# Side-chain edits at the interface of a minibinder and a bacterial transglutaminase

Target, a transglutaminase sequence from Betaproteobacteria: MRVSFVARWGDAAMPRFQAWRDFLSSAGAGSDMDKLKRVNEFFNRSIRFVDDAGNWGQNDYWATPLETLGKGQGDCEDYVIAKYYTLALLGVPTDKLRLIYVQARTGAGSGSPTQAHMVLAYYNEPDDEPWVLDNLVGELRLASRRPDLSPVFSFNAKGIFSGAGTQVVAPAVGSGRLSRWEDLLKRVASEGF

Starting design, a minibinder of 63 residues: QKLSQSEWWKFSEKLLNFFFRIVENEKYRKRFGVKPDDDLEEFVKFIKKYTYDELKKMIDEVQ

The site lay across the target strands carrying Tyr101, Gln103, Ala116, Ser150 to Phe153 and Ile160 to Ser162, bordered by Asp60 and the segment from Arg177 to Arg180. The binder met it with its first helix, its third helix and the loop preceding the third.

All structures and binding effects described here were computed, not measured. Each design was made by editing the best binder so far, called the working design, and was compared with it.

## The helices along the target's strands

The first design changed glutamine 5 to arginine and lysine 48 to leucine, and its predicted affinity came out ahead of the starting design's. In the third helix, Lys48 had only grazed the target's Gln103, Thr114, Gln115 and Ala116, whereas leucine packed against them. Position 5, in the first helix, remained peripheral. A nonpolar side chain, which can be buried without desolvating a charge, was the likelier source of the gain, although neither edit was tested alone. Both entered the working design.

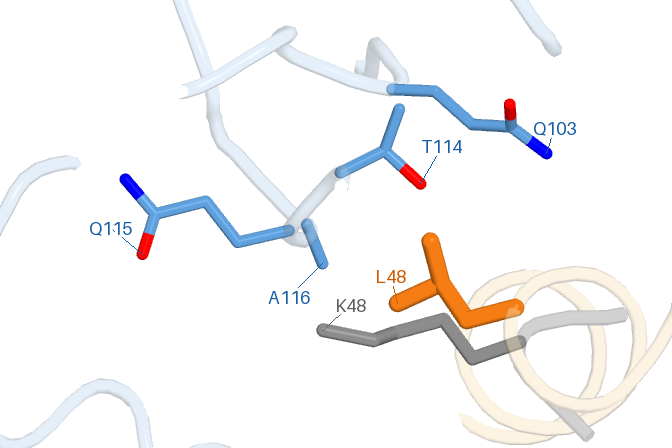
Lysine 48 to leucine beside target Gln103, Thr114, Gln115 and Ala116, with the old side chain gray, the new one orange and target residues blue. Only one of the repeated predictions is pictured each time, with dashes for its possible hydrogen bonds; the text counts only contacts that most of the models share.

Changing phenylalanine 20 to threonine and glutamate 24 to phenylalanine was predicted to make the binder bind far worse. Phe20 had packed against the target's Ala170 and Arg177, and Glu24 had formed a salt bridge with that arginine. No reliable complex emerged, so lost packing and lost charge pairing could not be told apart. The pair was discarded.

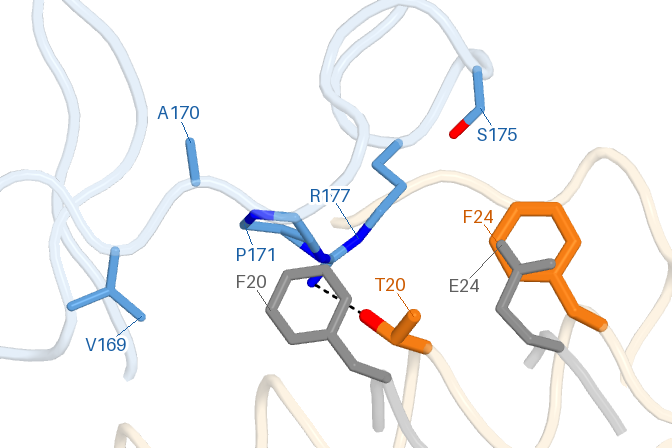
Phenylalanine 20 to threonine and glutamate 24 to phenylalanine, near target Ala170 and Arg177.

With glutamate 13 to aspartate, the modelled interface was poorer than the working design's. Glu13 had rested against the target's Ser162, and the shorter aspartate hydrogen-bonded to it. The binder's Arg5 also gained hydrogen bonds to the target backbone, so the contacts did not account for the decline. Glutamate stayed.

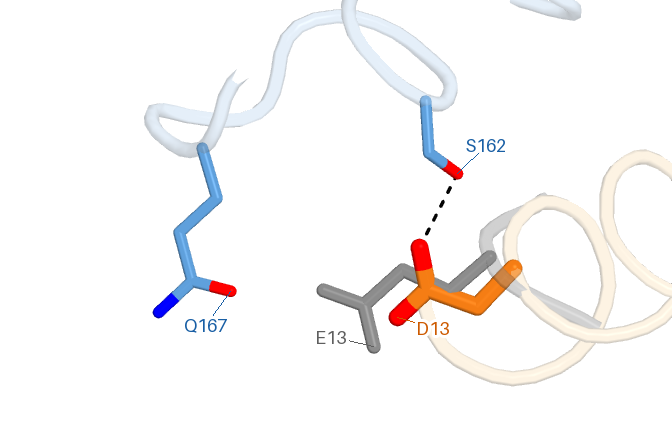
Glutamate 13 to aspartate, with target Ser162 and Gln167.

A design with glutamate 13 to tyrosine was predicted to associate less readily than the working design. The ring kept the contact with target Ser162 and extended to Gln167 and Val169. The wider contact did not explain the result, and glutamate was again retained.

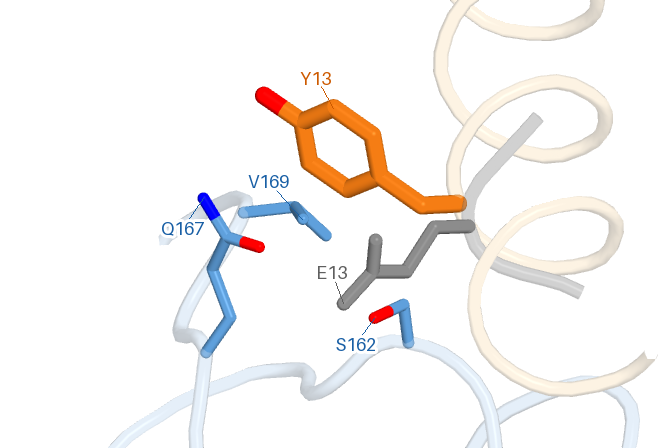
Glutamate 13 to tyrosine, with target Ser162, Gln167 and Val169.

## The surface around target Arg177 and Arg180

Under aspartate 38 to asparagine and aspartate 39 to alanine, both in the binder's loop, predicted affinity fell sharply. Asp38 had bonded to the target's Arg177 through its backbone. Asp39 had packed on the same residue, hydrogen-bonded to target Ser179 and formed a salt bridge with Arg180. No dependable placement was found for this design, plausibly because alanine could supply neither polar interaction. Neither edit was kept.

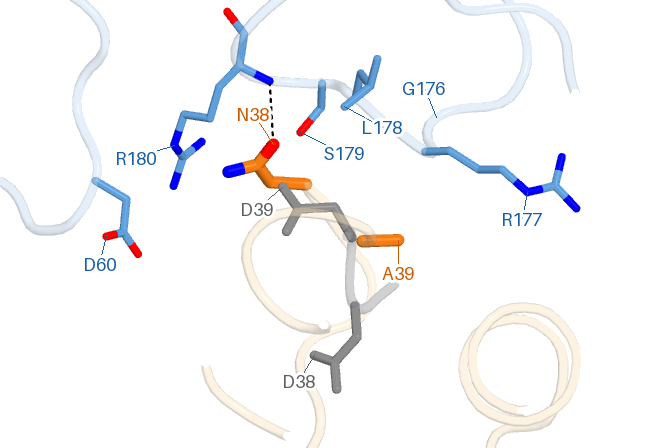
Aspartate 38 to asparagine and aspartate 39 to alanine, near target Arg177, Ser179 and Arg180.

The next design combined leucine 16 to methionine with glutamate 41 to alanine, and its computed affinity exceeded the working design's. Methionine, in the first helix, preserved leucine's contacts with target Phe153 and Ser162, though not Val152. In the third helix, Glu41 had bonded to the target's Tyr101 and Arg180 but also lay near its Glu77. Alanine gave up those bonds while still packing on Tyr101 and Arg180. Relief of repulsion from Glu77 may have helped, as may methionine's flexibility. Both edits were carried forward.

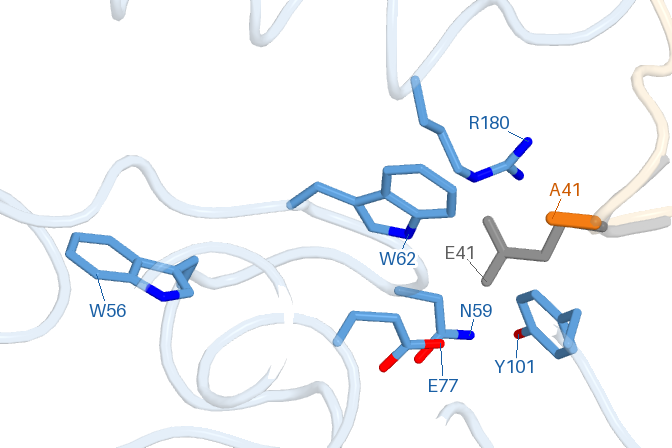
Glutamate 41 to alanine, with target Trp62, Glu77, Tyr101 and Arg180.

Aspartate 38 to asparagine, paired with glutamate 42 to leucine, made the binder bind much more weakly in the model. Asn38 lay against target Arg177 without the former backbone hydrogen bond. Glu42 had sat near the target's Asp60 and paired with its Arg180, whereas leucine merely brushed Asp60. A nonpolar group seemed ill suited to these charged surroundings, though the loop edit could have contributed. The working design was unchanged.

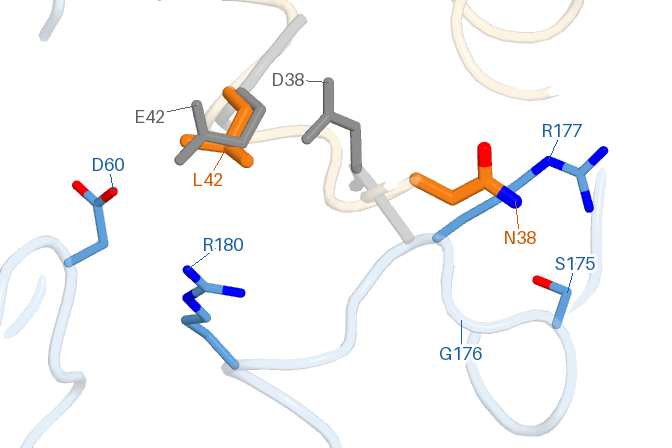
Aspartate 38 to asparagine and glutamate 42 to leucine, with target Asp60, Arg177 and Arg180.

For tryptophan 8 to histidine with leucine 40 to alanine, the predicted interface was far poorer. Trp8, in the first helix, had covered target Ser150 and Pro151 and hydrogen-bonded to the proline's backbone. Leu40 had packed among the target's Phe153, Ile160 and Leu178, with its backbone bonded to that of Arg177. Both edits removed hydrophobic bulk, which may explain why no credible complex was obtained. Both were rejected.

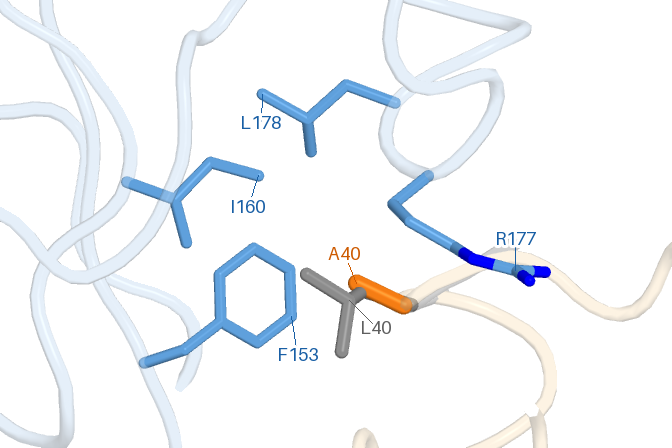
Leucine 40 to alanine, with target Phe153, Ile160, Arg177 and Leu178.

## The first helix beside target Ser162

The design carrying arginine 5 to tyrosine and methionine 16 to leucine was expected to associate less readily than the working design. Tyrosine packed on target Ala143, which arginine had only skimmed. Leucine touched the target's Ile160, Ser162 and Val169 but lost methionine's contact with Phe153. This was consistent with a preference for methionine, although the tyrosine could also have been responsible. Arg5 and Met16 remained.

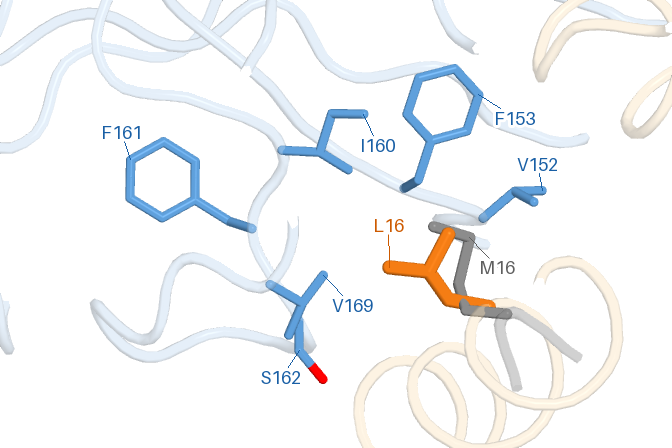
Methionine 16 to leucine, with target Phe153, Ile160, Ser162 and Val169.

Under tryptophan 8 to glutamine and glutamate 13 to glutamine, computed affinity dropped steeply. Gln13 engaged target Ser162 more closely than glutamate had, but Gln8 made no lasting contact with the target. Removing the ring from the target's Ser150 and Pro151 was the more probable cause, and the pair was set aside.

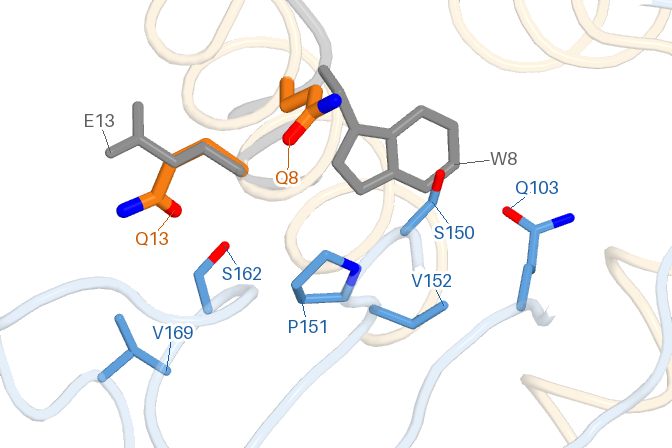
Tryptophan 8 to glutamine and glutamate 13 to glutamine, with target Ser150, Pro151 and Ser162.

With glutamate 13 to asparagine and methionine 16 to asparagine, predicted affinity came out far behind the working design's. Glu13 had made only marginal contact with target Ser162, while Met16 had packed on it and on Phe153. The new design could not be placed with confidence. A short polar amide was probably a poor partner for the aromatic ring, and asparagine also tends to destabilize helices. Neither edit was adopted.

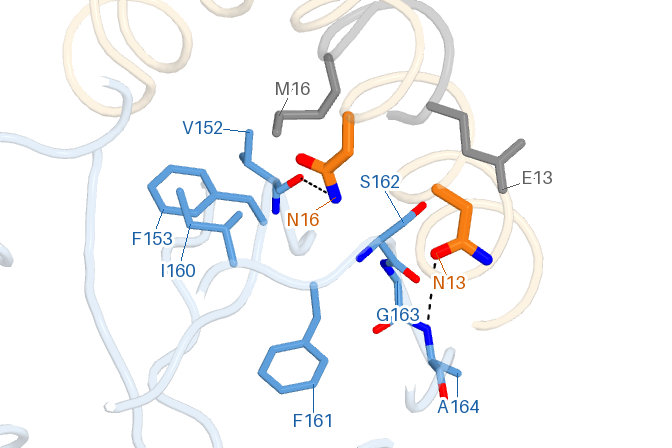
Glutamate 13 to asparagine and methionine 16 to asparagine, near target Phe153 and Ser162.

## The charges at target Asp60 and Arg180

Aspartate 38 to asparagine, together with glutamate 42 to arginine, made no appreciable difference to predicted binding. Asn38 kept the backbone hydrogen bond to target Arg177. Arg42 reversed glutamate's relationships, pairing with the target's Asp60 while lying near the like-charged Arg180. Either charge could apparently find a partner here. The tolerance of Asn38 also suggested that Ala39 and Leu42 had driven the earlier losses. The working design stood.

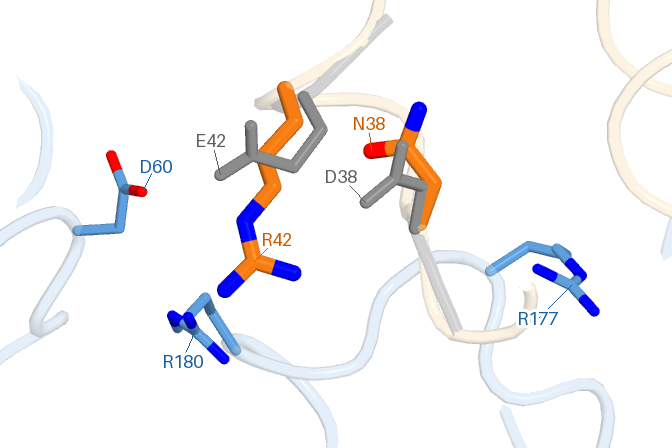
Aspartate 38 to asparagine and glutamate 42 to arginine, with target Asp60, Arg177 and Arg180.

## The region around target Pro151 and Ala164

With tryptophan 9 to glutamine, the modelled interface was better than the working design's. Trp9 had leaned on the target's Gly165, whereas glutamine hydrogen-bonded to the backbone of Ser162 and Ala164. The binder's Ser12 also bonded to the backbone of target Gly163, and Arg5 settled against Ala143, although Glu24 lost its salt bridge to Arg177. The accessible backbone of this glycine-rich loop seemed to suit an amide better than a bulky ring. The edit joined the working design.

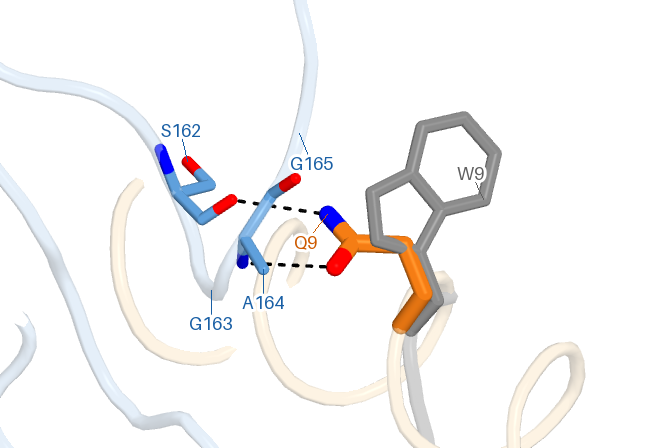
Tryptophan 9 to glutamine, beside target Ser162, Gly163, Ala164 and Gly165.

A design with tryptophan 8 to phenylalanine and valine 44 to methionine was predicted to associate about as readily as the working design. Phenylalanine still covered target Ser150 and Pro151 and reached Val152, but lacked the indole NH that could bond to the proline's backbone. Met44, like valine, packed on the target's Tyr101, Ala116, Val152 and Phe153. The edits may have been neutral or may have offset each other, and neither was kept.

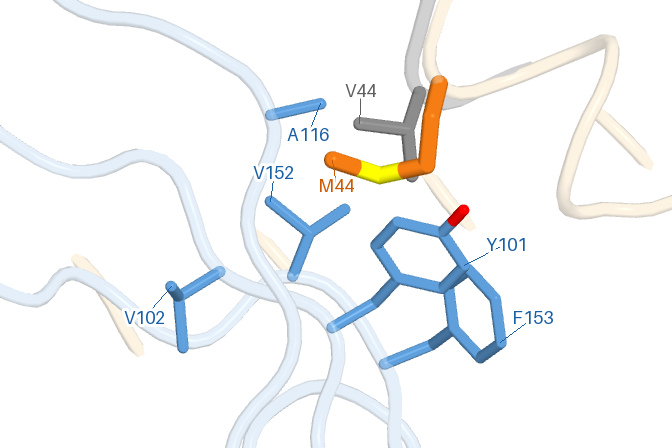
Valine 44 to methionine, with target Tyr101, Ala116, Val152 and Phe153.

Under tryptophan 8 to phenylalanine and glutamine 9 to tryptophan, predicted affinity went down markedly. Phe8 again packed without the hydrogen bond to target Pro151. Trp9 rested on target Ala164 in place of glutamine's backbone bonds, and the binder's Ser12 lost its bond to Gly163. This agreed with the preference for glutamine seen in the isolated edit, though Phe8 may have added to the loss. Both edits were dropped.

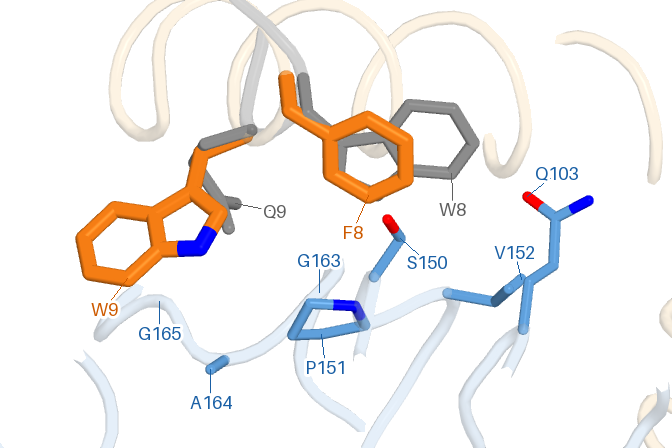
Tryptophan 8 to phenylalanine and glutamine 9 to tryptophan, with target Ser150, Pro151, Gly163 and Ala164.

With lysine 2 to glycine and tryptophan 8 to phenylalanine, computed affinity fell behind the working design's. Lys2, near the binder's amino terminus, had scarcely reached target Ser110, and glycine made no persistent contact. Phe8 kept the packing on target Ser150 and Pro151 but not the hydrogen bond. That missing bond or glycine's added flexibility could have been responsible, and neither edit was retained.

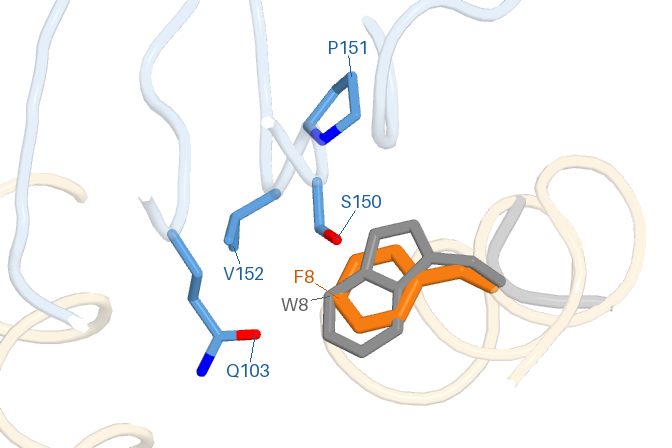
Tryptophan 8 to phenylalanine, with target Ser150, Pro151 and Val152.

## The interface as a whole

The best design was the one produced by tryptophan 9 to glutamine, which also carried Arg5, Met16, Ala41 and Leu48. Its complex was modelled with confidence, and it was predicted to bind far better than the starting design.

Final design: QKLSRSEWQKFSEKLMNFFFRIVENEKYRKRFGVKPDDDLAEFVKFILKYTYDELKKMIDEVQ

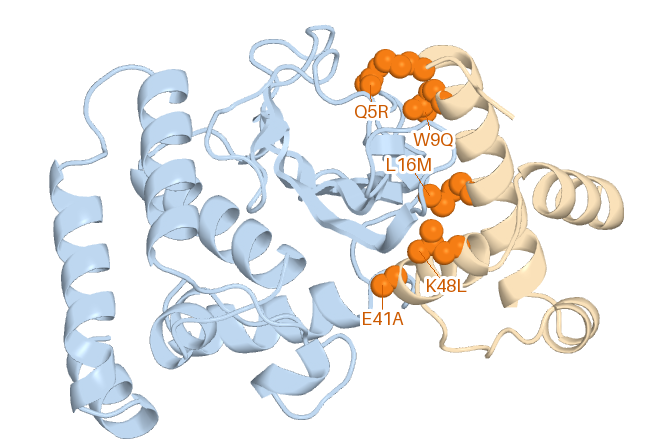
The final complex, with the target pale blue, the binder pale orange and side chains that differ from the start as orange spheres.

The predictions favored nonpolar binder residues across the target's strands: methionine at 16 and leucine at 40 against Phe153, valine or possibly methionine at 44, alanine at 41 against Tyr101, and leucine at 48 against Gln103 and Ala116. They also favored an aromatic ring at 8, preferably tryptophan, over target Pro151, and retention of Phe20 beside Arg177. At the polar margins they favored glutamine at 9 for the target's backbone, glutamate at 13, aspartate at 39 for Ser179 and Arg180, and a charge of either sign at 42.

The predictions argued against tryptophan at binder position 9 and aspartate or tyrosine at 13. On the less certain evidence of paired edits, they also disfavored small or polar replacements at 8, 16, 20 and 40, alanine at 39 and leucine at 42.